# Interface mutations in a minibinder against fibroblast growth factor

Target, an amniote fibroblast growth factor: MGRRGAAGPCSLWLCLALSLLAGSAHGDPAALPGSNHLGATSRHPRSYNHLEGDVRWRRLYASTHFFLCIDSSGKVQGTRWKESPNSILEIRSVRVGVVAIKSVHTGFYLAMNKKGKVYGSKEYNPNCKFKERIEENGYNTYASLRWRPGNRPMFLALNAKGRPRPGDKTRRQHLSAHFLPMLVS

Starting binder, 94 residues: SPQDARDIREFLRIVREMSPEQGRAFRRMFRVLLREMQEAAAAGETNFDEVFQEVAATPPFQAFRDAMGKIDPKDFITMRRVFRMMFEEMRAEQ

Modelled complex:
Amino acid sequence: MGRRGAAGPCSLWLCLALSLLAGSAHGDPAALPGSNHLGATSRHPRSYNHLEGDVRWRRLYASTHFFLCIDSSGKVQGTRWKESPNSILEIRSVRVGVVAIKSVHTGFYLAMNKKGKVYGSKEYNPNCKFKERIEENGYNTYASLRWRPGNRPMFLALNAKGRPRPGDKTRRQHLSAHFLPMLVS
Amino acid sequence: SPQDARDIREFLRIVREMSPEQGRAFRRMFRVLLREMQEAAAAGETNFDEVFQEVAATPPFQAFRDAMGKIDPKDFITMRRVFRMMFEEMRAEQ
């Protein structure tokens, strides 16, 4: 305790904020006063709990160098074909931190059952809900919302051959479970 | 600390090397991040990783990730360490 009460140098976070954002204000026309293009209206919410139903189209690129896809038979697998239509996924926020993932082209939802099998489901159901988290390396992990045998989460993962790893053999730190959401282009 | 100083220098290098488009996306995301961290610190929250998960779900953060593309994992880790330092300092100021 024992704050000195005297004005000292600015705090680290304040100095960084001023340095990085002042450059924006002085050298970047997009930082002009009154600009509200930062993904928000003039009433931009400060809590993001209202993001339920938000929809993104992405390809999920595994650290094992495969794009997640669900083919026309509902089989979940990886492909190295970066422009495959079957890897275009609709990622919809069900609630904060929870998503449903659907192949746009084939209509199947990504799902995981109690035993950790990853499969495509024609119908949306509780097995289709995943916890989406950003990991320290900037990639996302996707854990079954419903199933945690032994209180251990089961993750979506593509092994080095591009095949789904059984959920009960996955761990959060396995790079096979790390996916980079990439823009469809 | 000396490690902290190295992380801050590396962070500034990462930001300096961004393209103009990447820099604009970064600054939009950074404003959201600062606001959310300040509000969380004021509310007594202690878990930076959970605050960061909330920011990561926002459109400005997603646009930043899109602009950066396949970001080097080491660079992302460095940036996240600096953000954590900032949050811990905000907490100490409460």
């Amino acid at each position: 305790m024992g704050r000195r009460g005297a004005a000292g140098p600015c705090s680290l976070w304040l100095c960084l904020a001023l340095s990085l954002l002042a450059g924006s204000a002085h050298g970047d026309p997009a930082a002009l006063p009154g600009s509200n293009h930062l993904g928000a209206t003039s009433r931009h919410p400060r809590s993001y709990n209202h993001l339920e139903g938000d929809v993104r189209w992405r390809r999920l690129y595994a650290s094992t160098h495969f794009f997640l896809c669900i083919d026309s038979s509902g089989k979940v697998q990886g492909t190295r074909w970066k422009e495959s239509p079957n890897s275009i996924l609709e990622i919809r926020s069900v609630r904060v931190g929870v998503v449903a993932i659907k192949s746009v082209h084939t209509g199947f939802y990504l799902a995981m059952n109690k035993k950790g099998k990853v499969y495509g489901s024609k119908e949306y159901n509780p097995n289709c809900k995943f916890k989406e988290r950003i990991e320290e390396n900037g990639y996302n992990t996707y854990a079954s919302l419903r199933w945690r045998p032994g209180n251990r989460p089961m993750f979506l993962a593509l092994n080095a051959k591009g095949r789904p790893r059984p959920g009960d053999k996955t761990r959060r730190q396995h790079l096979s479970a790390h996916f980079l959401p990439m823009l469809v282009s | 600390s000396p490690q902290d100083a190295r992380d801050i220098r590396e962070f500034l290098r990462i930001v300096r090397e961004m393209s103009p488009e990447q820099g604009r996306a970064f600054r939009r995301m950074f404003r959201v991040l600062l606001r959310e961290m300040q509000e969380a610190a004021a509310a007594g929250e202690t878990n930076f990783d959970e605050v960061f998960q909330e920011v990561a779900a926002t459109p400005p953060f997603q646009a930043f990730r899109d602009a950066m593309g396949k970001i080097d994992p080491k660079d992302f880790i460095t940036m996240r360490r600096v953000f954590r330092m900032m949050f811990e300092e905000m907490r100490a100021e409460q």

The site had two main parts. A hydrophobic target helix, spanning L12 to L21, met binder helices 1, 2 and 5. A surface of target strands and loops, including R56, R58 and R133 to N140, met helices 3, 4 and 5. All structures and outcomes were computed, and none was confirmed by experiment. Each variant was built on the baseline, the best design so far, and compared with it.

## Variant 1: Q53 to F, E89 to H

The binder bearing Q to F at position 53 and E to H at position 89 was predicted to stick far worse than the baseline. Both positions lost hydrogen bonds to the target backbone, the first at I134 and the second at L12 and W13. The new rings still touched the target, but packing apparently did not compensate.

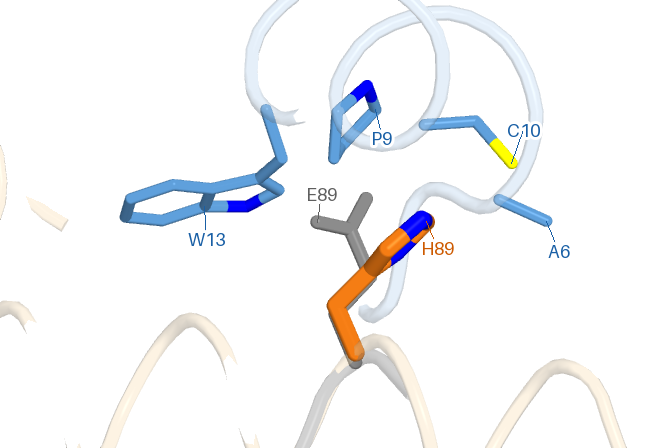
E to H at position 89 (old side chain gray, overlaid on the new pose; new side chain orange), with target C10 and W13 in blue. Here and below, any dashes link polar atoms that lie close in one sampled model; only those that persist from model to model count as bonds in the text.

## Variant 2: R27 to A, V51 to L

R to A at position 27 and V to L at position 51 had little effect on predicted binding. Alanine gave up a hydrogen bond to target S24, while leucine only grazed target R43. The binder shifted and formed salt bridges to R43, possibly offsetting the loss.

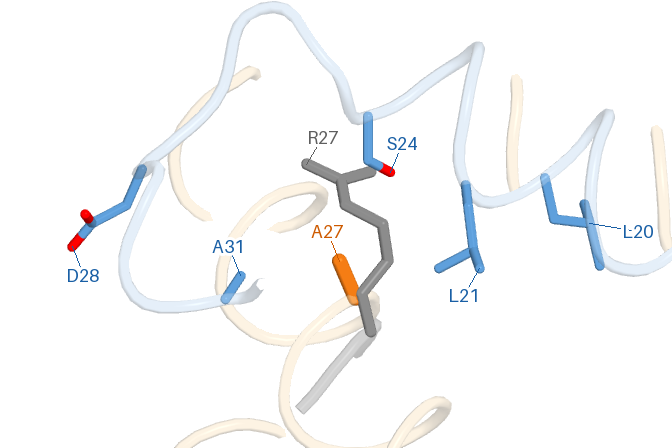
R to A at position 27, with target L21 and S24.

## Variant 3: R24 to H, E50 to N

R to H at position 24 and E to N at position 50 rendered the modelled binder about equally potent. Position 24 had no lasting contact either way. Binder D49 replaced E50 as the salt bridge partner of target R133, suggesting that either acid could serve.

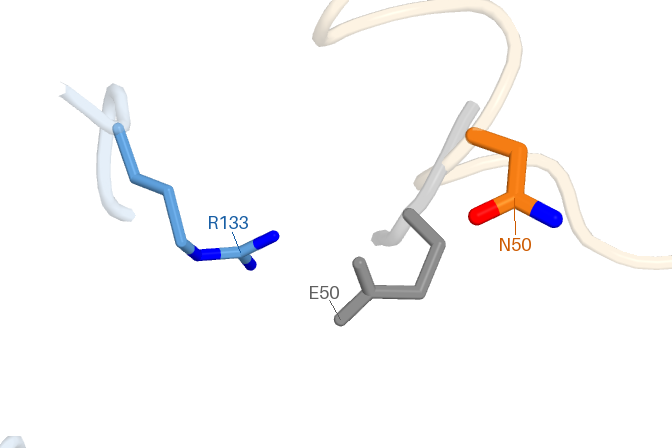
E to N at position 50, with target R133.

## Variant 4: F30 to T, V82 to T

F to T at position 30 and V to T at position 82 left the predicted hold much as it was. The smaller T30 kept target L21 but lost A17 and L20, and position 82 stayed marginal. New packing of helix 1 against target L16 may have compensated.

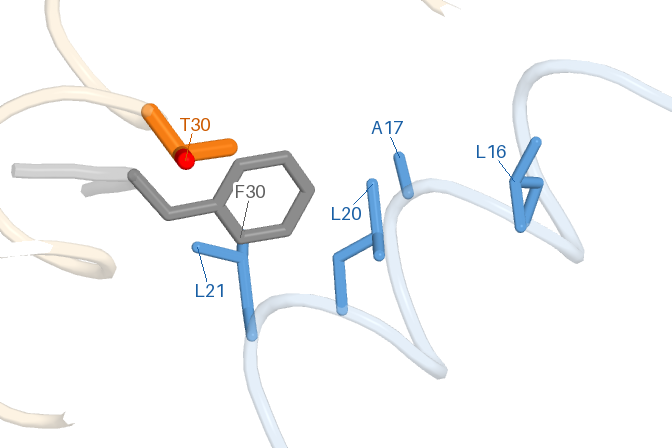
F to T at position 30, with target A17, L20 and L21.

## Variant 5: R28 to A, A56 to M

With R to A at position 28 and A to M at position 56, computed binding dropped sharply. Position 28 lay off the interface, whereas position 56 met target I134 before and after. Methionine may have crowded a space suited to alanine, although the contacts gave no clear explanation.

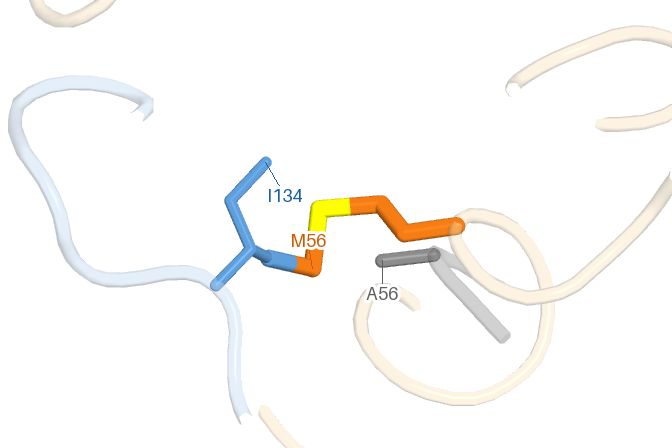
A to M at position 56, with target I134.

## Variant 6: Q53 to E, P73 to T

The binder bearing Q to E at position 53 and P to T at position 73 was predicted to stick far worse. E53 took over the salt bridge to target R133 but lost the backbone hydrogen bond to I134, perhaps a poor exchange. T73 kept target N137 and added Y139.

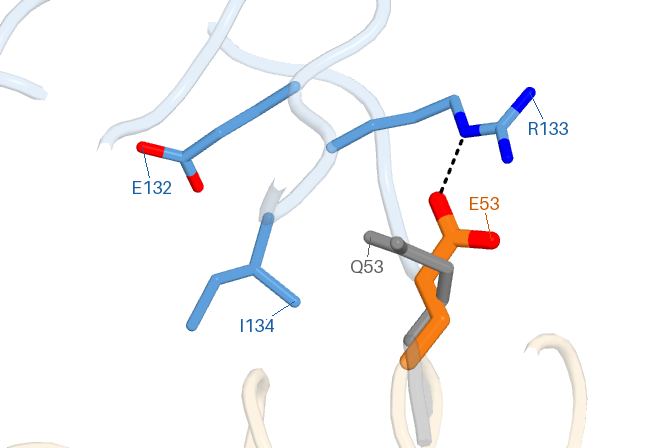
Q to E at position 53, with target R133 and I134.

## Variant 7: T58 to S, R80 to L

T to S at position 58 and R to L at position 80 scarcely affected predicted binding. Position 58 moved from target Y48 to H50. Leucine still lay against target E136, and arginine's hydrogen bond to the target E135 backbone appeared dispensable.

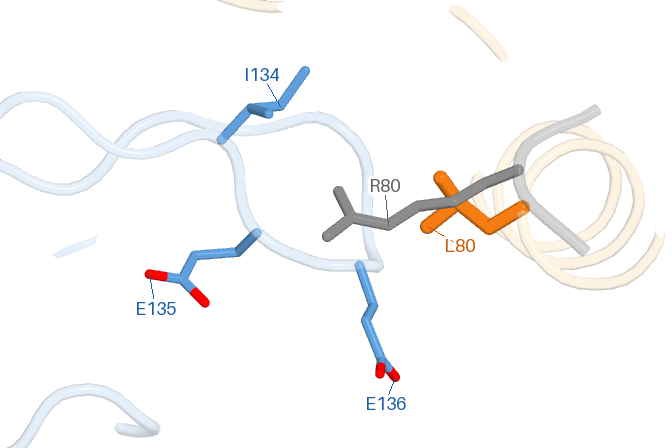
R to L at position 80, with target E135 and E136.

## Variant 8: Q62 to H, I77 to R

Q to H at position 62 and I to R at position 77 rendered the binder more potent in the prediction, and both entered the baseline. Histidine, whose ring can accept a hydrogen bond, gained one with target R56. R77 kept contact with target N137 and may have suited that polar loop better than isoleucine. Their contributions were not separated.

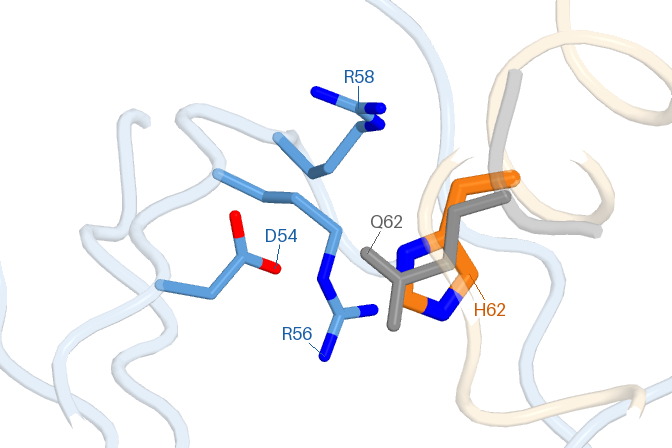
Q to H at position 62, with target D54, R56 and R58.

## Variant 9: P73 to L, E89 to I

P to L at position 73 and E to I at position 89 left the modelled hold looser. L73 added contact with target Y139, but the nonpolar I89 could not reproduce the hydrogen bonds to the target backbone at L12 and W13. The binder shifted and lost packing along the target helix, as if an anchor had been released.

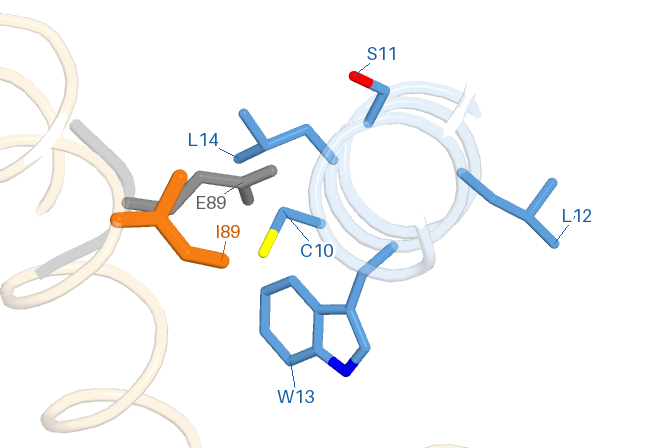
E to I at position 89, with target C10 through L14.

## Variant 10: S1 to G, Q38 to L

With S to G at position 1 and Q to L at position 38, computed binding held steady. Position 1 did not engage the target. L38 stayed against target W13 and traded a backbone hydrogen bond at G34 for contact with P33, apparently an even exchange.

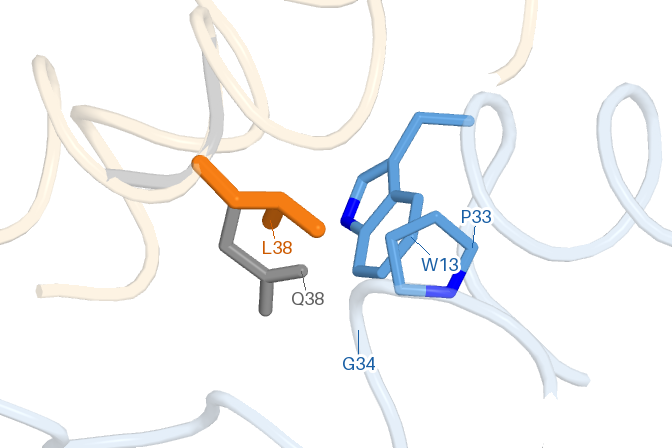
Q to L at position 38, with target W13, P33 and G34.

## Variant 11: E36 to V, Q53 to K

The binder bearing E to V at position 36 and Q to K at position 53 was predicted to stick much worse. Valine lost a hydrogen bond to target Y48. Lysine disengaged from target R133 and I134, possibly repelled by the arginine's positive charge.

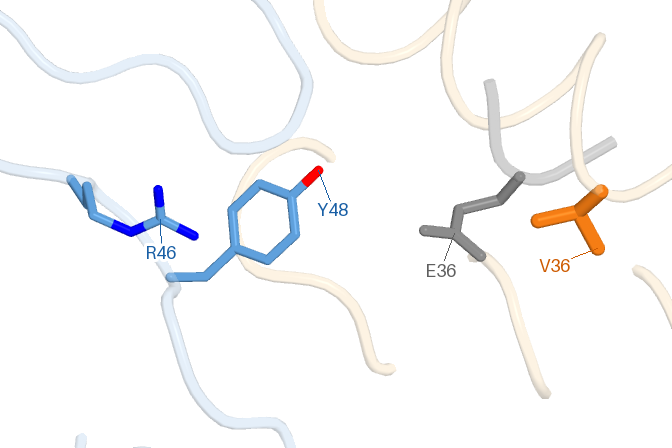
E to V at position 36, with target R46 and Y48.

## Variant 12: E36 to W, Q53 to E

E to W at position 36 and Q to E at position 53 greatly weakened predicted binding. Tryptophan replaced the hydrogen bond to target Y48 with packing against P45 and Y48. This time E53 retained the backbone bond to target I134, so loss of that bond could not explain every setback involving position 53.

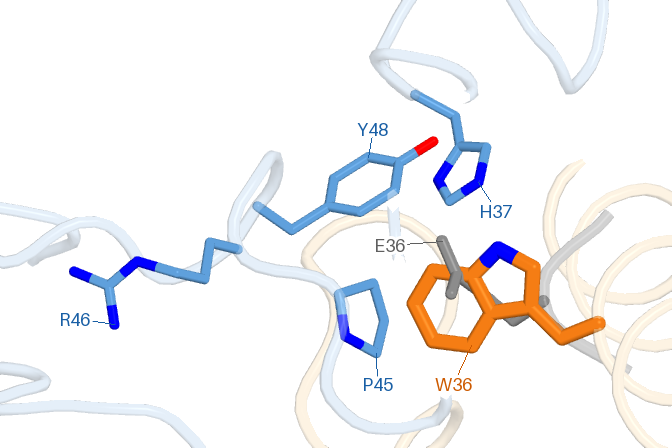
E to W at position 36, with target P45 and Y48.

## Variant 13: T58 to L, E89 to Q

T to L at position 58 and E to Q at position 89 rendered the modelled binder neither clearly more nor less potent. L58 kept target L51 but lost Y48. Q89 preserved the backbone bonds to target L12 and W13, suggesting that hydrogen bonding mattered more here than charge.

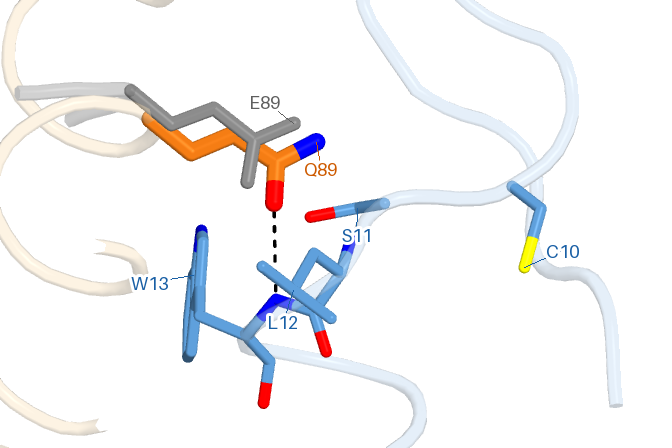
E to Q at position 89, with target L12 and W13.

## Variant 14: L34 to I, Q53 to L

L to I at position 34 and Q to L at position 53 left the predicted hold far looser. Position 34 exchanged target A17 and P33 for W13. L53 still rested against target R133 but had no polar group to bond with the I134 backbone.

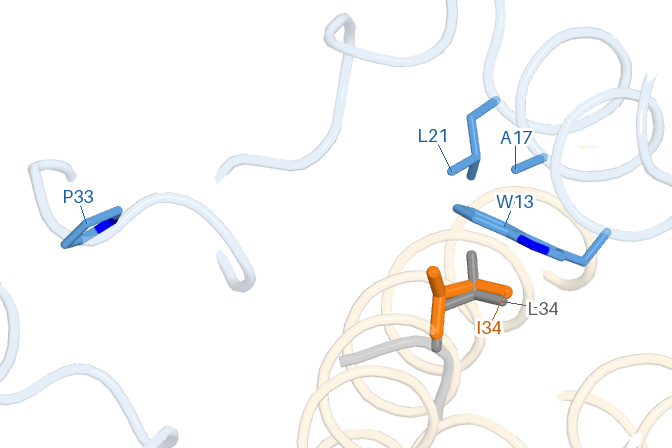
L to I at position 34, with target W13, A17 and P33.

## Variant 15: R35 to K, F61 to M

With R to K at position 35 and F to M at position 61, computed binding rose, and both mutations were carried forward. K35 let go of target P33, while M61 maintained contact with target I134. Flexible methionine may have fitted better than the rigid ring, but no new contact accounted for the gain.

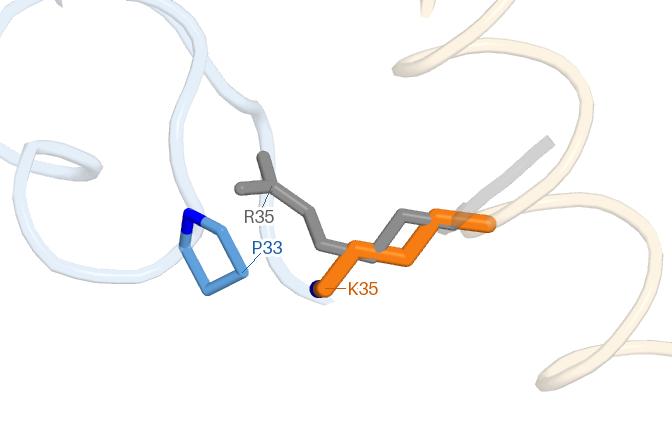
R to K at position 35, with target P33.

## Variant 16: E54 to R, R80 to L

The binder bearing E to R at position 54 and R to L at position 80 was predicted to stick better and became the baseline. Position 54 still only brushed target V96. L80 lay against target E136, giving up a salt bridge there and a backbone bond to I134. These contacts did not explain the gain. Because L80 also appeared in the neutral variant 7, its partner mutation or the changed background may have mattered.

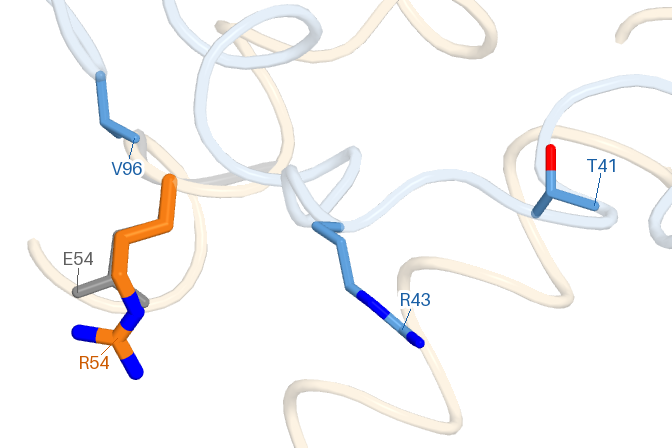
E to R at position 54, with target R43 and V96.

## Variant 17: A57 to T, M90 to E

A to T at position 57 and M to E at position 90 weakened predicted binding. T57 settled against target G97, but E90 lost target W13, which also lost packing from binder Q38 and a hydrogen bond from binder E89. A carboxylate was probably a poor substitute for methionine beside that aromatic ring.

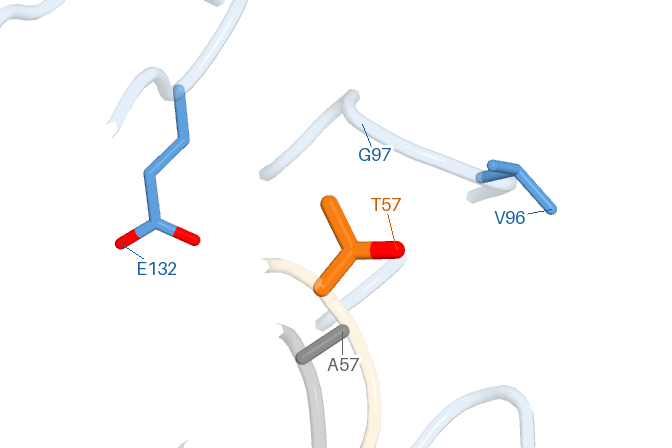
A to T at position 57, with target V96 and G97.

## The final design and the target's preferences

Variant 16 was best overall, with predicted binding far better than at the start. It carried the new residues K35, R54, M61, H62, R77 and L80.

Final binder: SPQDARDIREFLRIVREMSPEQGRAFRRMFRVLLKEMQEAAAAGETNFDEVFQRVAATPPMHAFRDAMGKIDPKDFRTMLRVFRMMFEEMRAEQ

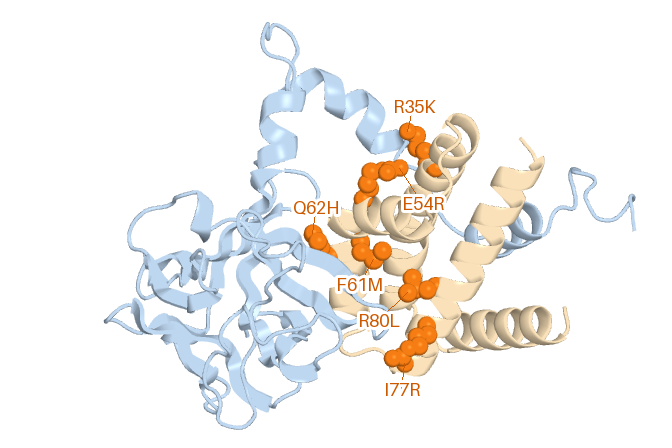
The final complex, with the target pale blue, the binder pale orange and side chains differing from the start as orange spheres.

Around target R133 and I134, the predictions favored glutamine at binder position 53, a small alanine at 56 and methionine at 61. Every variant replacing Q53, whether with F, E, K or L, fared far worse, although each carried a second mutation. Nearby, the favored design placed a hydrogen-bonding H62 against target R56, and R77 and L80 along target E136 and N137. Binder R65, D66 and F76 supplied hydrogen bonds, a salt bridge and aromatic packing, respectively, but were never varied.

At the target helix, the predictions favored E or Q at binder position 89 to bond with the backbone, and hydrophobic M90 against target W13. Subject to the ambiguity of paired mutations, they argued against replacing Q53 or P73, enlarging A56, removing the hydrogen bonds at position 89, or placing an acid at position 90.